Mutating a nanobody against an archaeal molybdopterin synthase sulfur carrier subunit

The starting design was a 116-residue nanobody (VHH), modelled with its CDR2 and neighbouring framework against a sheet of the molybdopterin synthase sulfur carrier subunit from a Thermoprotei archaeon. Nothing here was measured: the structures and the effects on binding were all computational predictions.

Target sequence: MKVKVLLASVFREAAGRKELEEEVPEGFKLADLLHELASRFQGAFNKVLTPSGEVNEDVLLFLNGMSLKKADLELKEGDLIMITSEVVGSR

Starting nanobody: QVQLQESGGGLVQPGGSLRLSCAASGDIRSIDLLGWYRQSPGKQRELVATITSDGIAFHVYSVKGRFTISRENAKNAWYLQMNSLKPEDTGVYYCHAEDSDLNHSWGQGTQVTVSS

This is the structural model for those sequences.
């Protein structure tokens, strides 16, 4: 099944692209996808989830327009994920 | 260069509504994301809602069902409709644009105060 991932902020920098189209097995969880992205791109992606599997406080993770605090849910065909930083440095 | 100008802030009672507006001018062709951030005293500026150039909207959980970001392509403007306002929504609201080169542009900020 296919899902789309939109990237902003430091995640766009880490991946070098603003969006990804990912083909994943049925039953694949959002946490599984996030681990795959961390393995592929590293950088900011390594800090999306805490060791307990919760979304890090500095990260905003959206599924179909709604932010999430946990990623242990199953993905569905056509899901839209967005990953960005909750705060922006005033640099 | 992109210039952003906000309007619509103010003082409102809990449960009330406000609509923030942001107008963009300048070199707007490369803008990928549009959004609203807010900053409470003593805190960092945090995202409230964002909308893509294709019109796909994202809202943080704390404003779910109460705030709606929208955009009007013909006017190069986007809006934040804020309903059911709570005291914790108090802060300075900034409109924001991010271009394809990851440059950020900010408005001047508009104060929103929710108090009885």
């Amino acid at each position: 099944m296919k899902v789309k991932v939109l990237l902003a902020s430091v995640f766009r920098e880490a991946a070098g692209r603003k969006e990804l189209e990912e083909e994943v097995p049925e039953g694949f969880k959002l946490a599984d996808l996030l681990h795959e992205l961390a393995s592929r791109f590293q950088g900011a992606f390594n800090k999306v989830l805490t060791p307990s599997g919760e979304v890090n406080e500095d990260v905003l993770l959206f599924l179909n327009g709604m932010s999430l605090k946990k990623a242990d849910l199953e993905l569905k065909e056509g899901d839209l994920i967005m990953i960005t930083s909750e705060v922006v440095g005033s640099r | 260069q992109v210039q952003l100008q906000e309007s619509g802030g103010g003082l409102v009672q809990p449960g009330g509504s406000l609509r923030l507006s942001c107008a963009a001018s300048g070199d707007i062709r490369s803008i990928d994301l549009l959004g609203w951030y807010r900053q409470s005293p003593g805190k960092q500026r945090e995202l409230v809602a964002t909308i893509t150039s294709d019109g796909i909207a994202f809202h943080v959980y704390s404003v779910k069902g109460r705030f709606t970001i929208s955009r009007e392509n013909a006017k190069n403007a986007w809006y934040l409709q804020m309903n059911s306002l709570k005291p914790e929504d108090t802060g300075v609201y900034y409109c924001h644009a991010e271009d394809s080169d990851l440059n950020h542009s900010w408005g001047q900020g508009t104060q929103v105060t929710v108090s009885s």

Numbering runs sequentially along each chain rather than following an antibody scheme. The target offered a hydrophobic surface made of strand residues L6, L60, F62, L80 and M82, and the nanobody covered it with L33, L47, T50, I56, F58 and V60. Beside it, the nanobody's H59 and Y61 made hydrogen bonds involving the backbone with the target's G65 and S67. Elsewhere, the nanobody's D32 and L102 reached the target's helix at R12 and E13, while its Y37 and W106 met target V88. Each design was compared with the template, meaning the best design up to that point.

The first design carried F58Y in CDR2, where the phenylalanine lay against the target's L6, F62, G65, L80 and M82. Predicted binding was reduced. The variant could not be placed reliably on the target, so its contacts were unknown. Tyrosine adds only a hydroxyl, which may have been hard to accommodate among nonpolar neighbours.

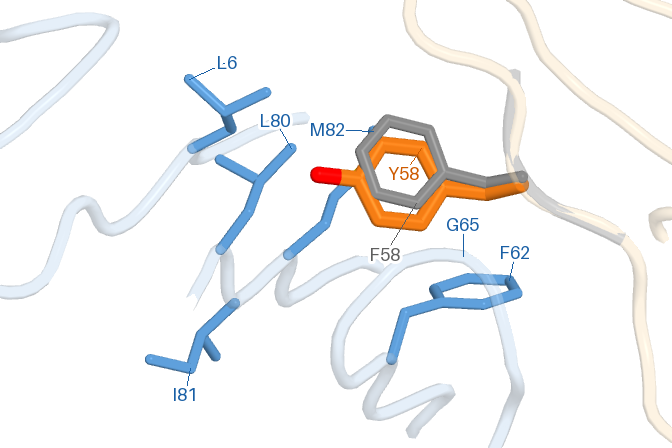
F58Y overlaid on the earlier pose near target L6, F62, L80 and M82, with the old side chain gray, the new one orange and target residues blue. Dashes in these pictures mark polar contacts in a single prediction; the text follows the consensus of the predictions, so the two can differ.

I56N changed a CDR2 isoleucine that rested on target L80. Predicted binding was stronger, and this design became the template. The asparagine still touched L80, so the contacts did not explain the gain. Perhaps a polar side chain suited the edge of the hydrophobic patch, or the CDR2 turn preferred a residue without a branch next to its backbone.

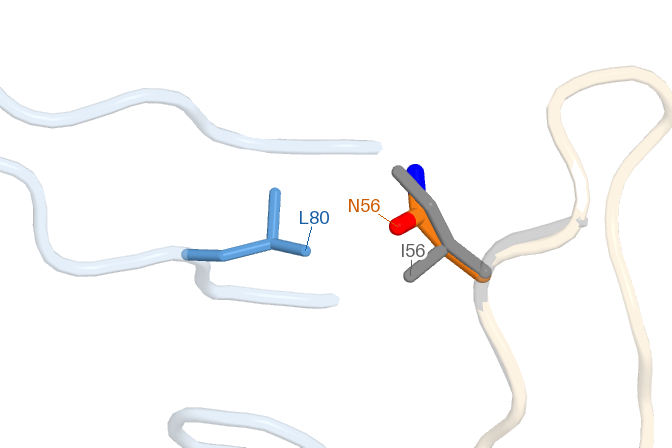
I56N beside target L80.

F58I swapped the ring lying among the target's L6, F62, G65, L80 and M82 for a branched aliphatic chain. This was predicted to be very harmful, and no dependable binding arrangement emerged. Isoleucine is hydrophobic too, so the likely problem was shape: it cannot offer a broad, flat face.

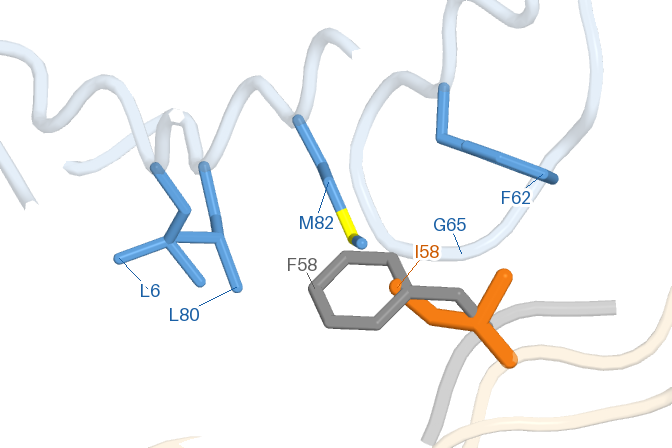
F58I with target L6, F62, G65, L80 and M82.

F58S put a small polar residue on that same hydrophobic patch. Predicted binding was much weaker, and the nanobody's position became uncertain. Serine would presumably leave most of the ring's space empty.

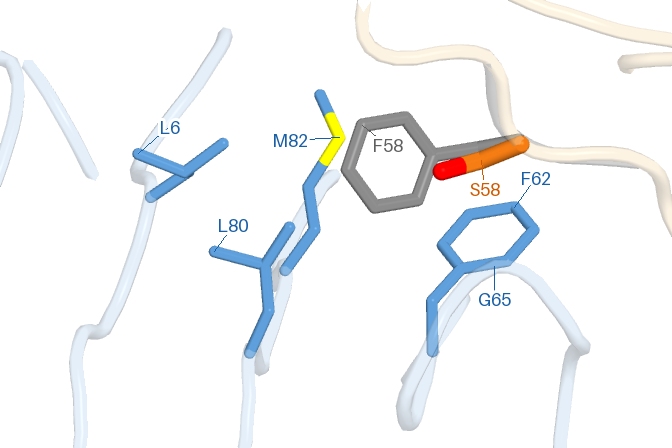
F58S overlaid on the earlier pose, with target L6, F62, G65, L80 and M82.

With F58V, the phenylalanine against target F62 and its neighbours gave way to a short nonpolar side chain. Predicted binding was reduced, again without a trustworthy model of the complex. Valine probably could not span the patch, though nothing explained why it cost less than isoleucine.

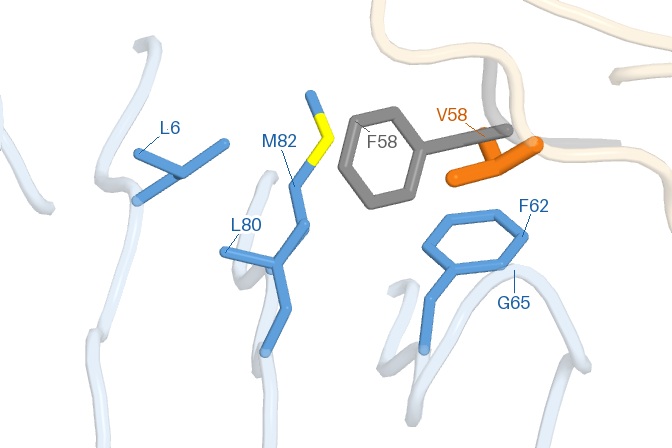
F58V with target L6, F62, G65, L80 and M82.

T52I altered a CDR2 threonine that only grazed target L6. Predicted binding was essentially unchanged, and the template was kept. The isoleucine also just brushed L6, while the nanobody's W106 picked up a contact with target G89. The added hydrophobic bulk apparently found little to bury itself against.

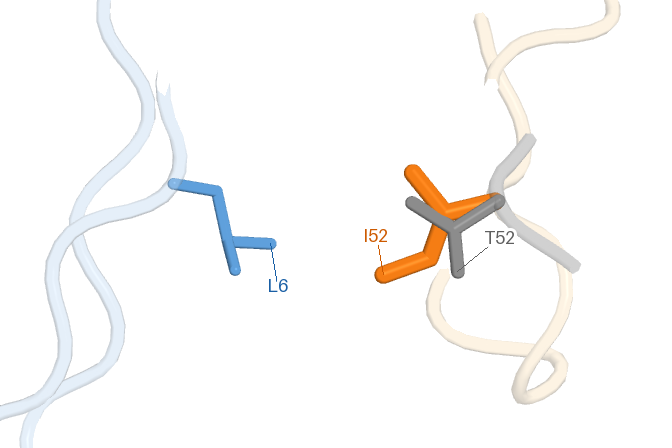
T52I near target L6.

F58R brought a long, positively charged side chain to where the ring had covered target L6, F62, L80 and M82. The mutation greatly reduced predicted binding and left the docking unresolved. Burying a charge is costly, and these residues offered no acidic partner to compensate.

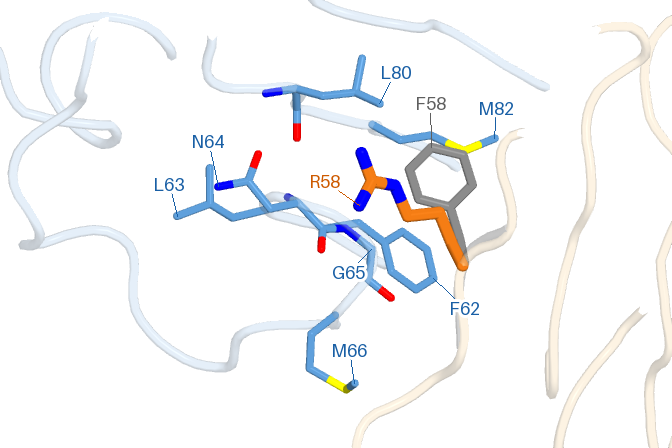
F58R overlaid on the earlier pose, with target residues including F62, G65, L80 and M82.

In CDR3, E98I replaced a glutamate in marginal contact with the target's A8 and S9. It was predicted to be harmless but brought no gain, so it was not carried forward. The isoleucine made no consistent target contact, and the nanobody's L33 and T50 both lost touch with target M82. Those particular contacts seemed to matter little in this design.

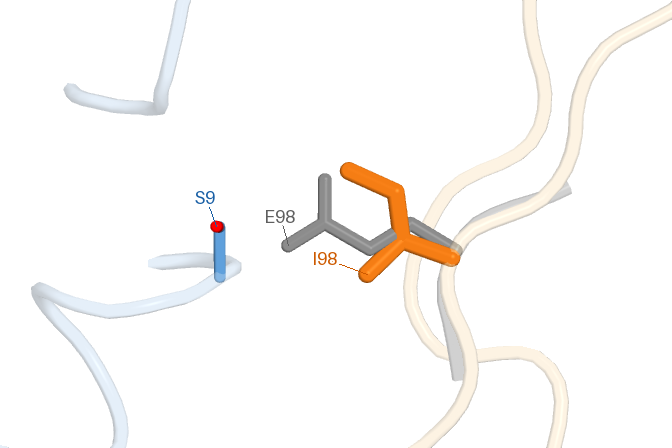
E98I near target S9, with the old binder overlaid on the new pose.

F58D placed a short acidic residue where the phenylalanine had met the target's hydrophobic strands and G65. Predicted binding was far weaker, with no credible placement of the nanobody. Aspartate likely combined two penalties, lost nonpolar surface and a charge poorly suited to its surroundings.

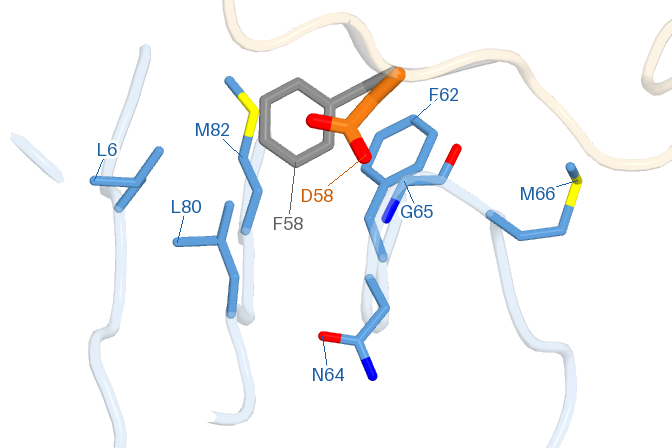
F58D overlaid on the earlier pose, with target residues including L6, F62, L80 and M82.

A57E changed a CDR2 alanine that sat at the fringe of target G65. Predicted binding improved, and the template now carried I56N and A57E. The glutamate was just as peripheral and formed no new salt bridge. An effect on the loop or on overall charge was possible, but the contacts gave no explanation.

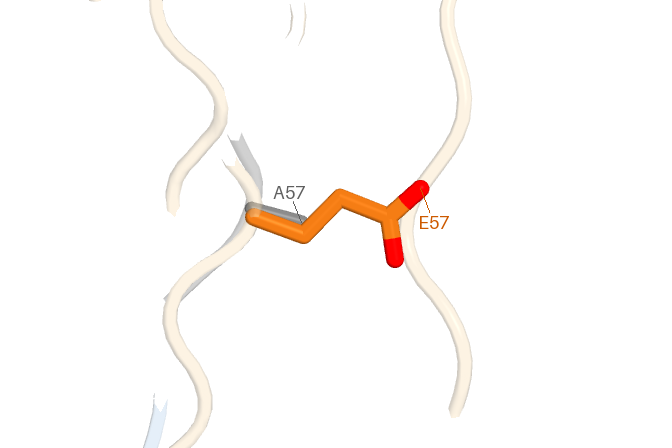
A57E, with no target residue close enough to be drawn.

D32R reversed the charge of a CDR1 aspartate that, in the starting design, formed salt bridges with the target's R12 and K18. The result was a large reduction in predicted binding, and the complex could no longer be modelled with confidence. The likely reason was that an attraction to this basic patch had become a repulsion.

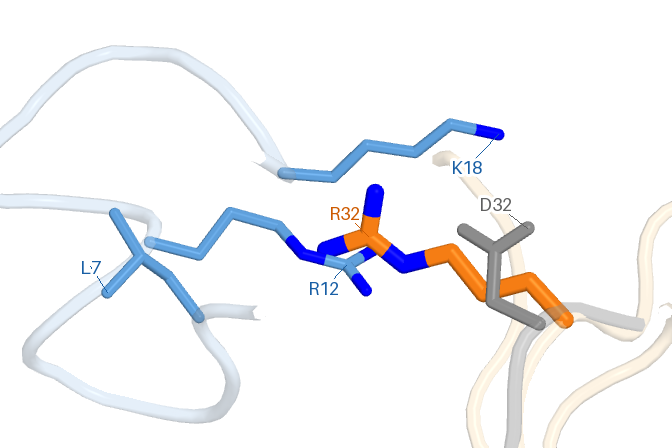
D32R overlaid on the earlier pose, with target L7, R12 and K18.

F58W enlarged the aromatic ring that contacted target L6, F62, G65, L80 and M82. It was predicted to be strongly harmful. Tryptophan reached the same residues, but the nanobody's H59 lost a backbone hydrogen bond that it made with target S67 in the template. The bigger ring may have pushed the adjacent backbones apart, so touching the same partners did not mean fitting as well.

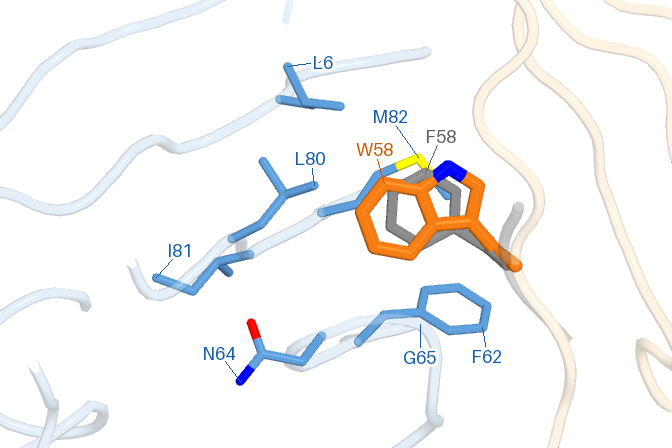
F58W with target residues including L6, F62, G65, L80 and M82.

T52E introduced a negative charge at the threonine that skimmed target L6. Predicted binding became much weaker, and the nanobody's placement was unreliable. Since isoleucine had been tolerated here, the trouble was probably a long, charged side chain so near the hydrophobic surface.

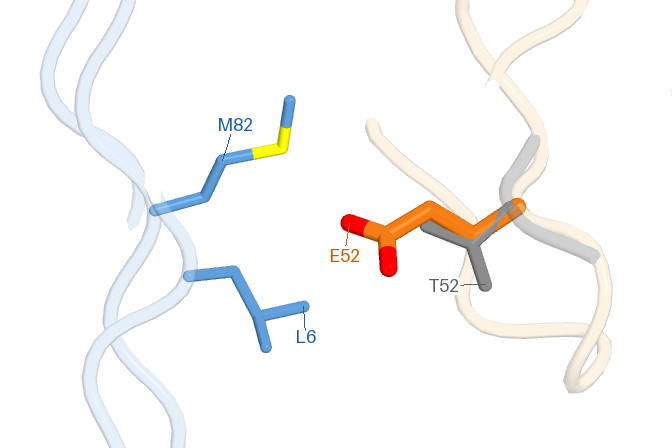
T52E overlaid on the earlier pose, with target L6 and M82.

L33A shortened a CDR1 leucine that leaned on target M82 in the template. Predicted binding was weaker, and the alanine had no stable contact with the target. E98I had lost the same M82 contact without penalty, so the leucine may also have mattered by filling space or supporting the surrounding loops.

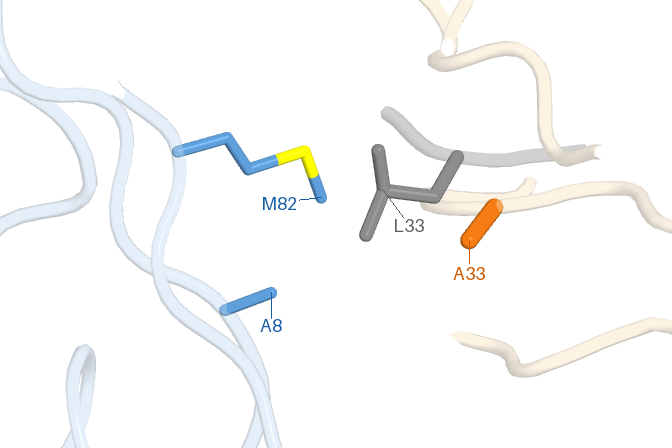
L33A with target A8 and M82.

N56V returned a branched hydrophobic residue to the position where asparagine touched target L80. This was predicted to be harmful, and asparagine stayed. Valine kept the L80 contact, as isoleucine had. Both are nonpolar and branch next to the backbone, which suggested that polarity or loop geometry counted for more here than extra hydrophobicity.

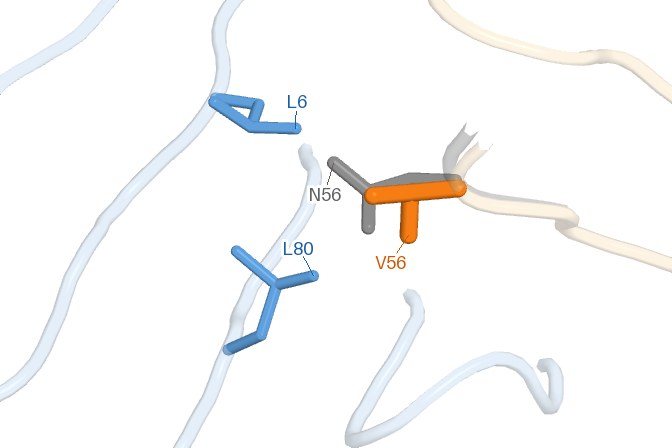
N56V with target L6 and L80.

D99Y replaced a CDR3 aspartate that only glanced off target R12. Predicted binding was greatly improved, and the mutation joined the template. The tyrosine itself still had little contact with R12. The gains appeared elsewhere: the nanobody's L47 made a backbone hydrogen bond to target E86, and its N56 reached target L6. The effect therefore looked indirect, perhaps a change in CDR3 shape that seated the whole nanobody better.

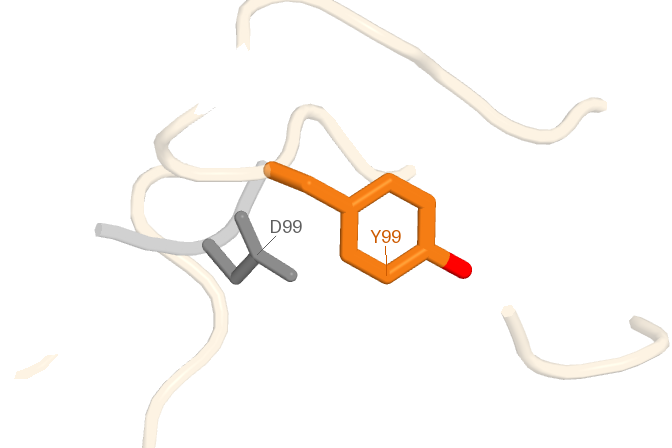
D99Y, with no target residue close enough to be drawn.

F58L put leucine in place of the ring that spanned target L6, F62, G65, L80 and M82. Predicted binding was sharply reduced. Leucine held on to F62, G65 and M82 but no longer reached L6 or L80, suggesting that it covered too little of the patch.

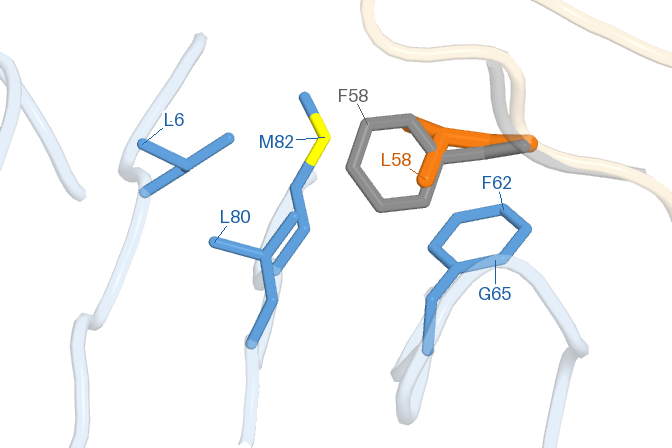
F58L with target L6, F62, G65, L80 and M82.

The best design overall combined I56N, A57E and D99Y. Its predicted binding was much stronger than that of the starting design, and its interface was modelled with confidence.

Final nanobody: QVQLQESGGGLVQPGGSLRLSCAASGDIRSIDLLGWYRQSPGKQRELVATITSDGNEFHVYSVKGRFTISRENAKNAWYLQMNSLKPEDTGVYYCHAEYSDLNHSWGQGTQVTVSS

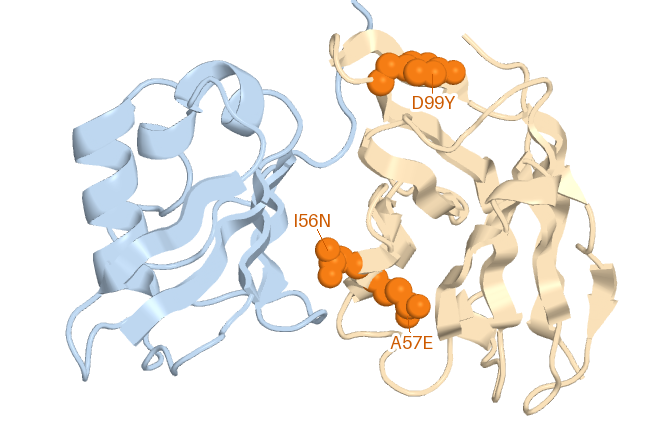
The final complex, with the target pale blue, the nanobody pale orange and the side chains that differ from the start shown as orange spheres.

Taken together, the predictions favored phenylalanine at nanobody position 58, spread across the target's L6, F62, G65, L80 and M82. Every replacement tried did worse, whether smaller, larger, polar or charged. They also favored keeping the acidic D32 opposite target R12, and leucine rather than alanine at 33. In the final model, the nanobody's L47 covered target L60 and F62, its H59 paired with the backbone of target G65 and S67, and its CDR3 residues E98, S100, L102 and H104 engaged target S9, R12, E13 and V88. Of those supporting positions, only 98 was varied, and on an earlier template it tolerated isoleucine.

The predicted gains came from the margins of the interface: asparagine at nanobody position 56, glutamate at 57 and, most of all, tyrosine at 99, none of which was clearly explained by its own contacts. The changes to avoid, by these predictions, were any tested departure from F58, a positive charge at 32, glutamate at 52, trimming L33, and isoleucine or valine at 56.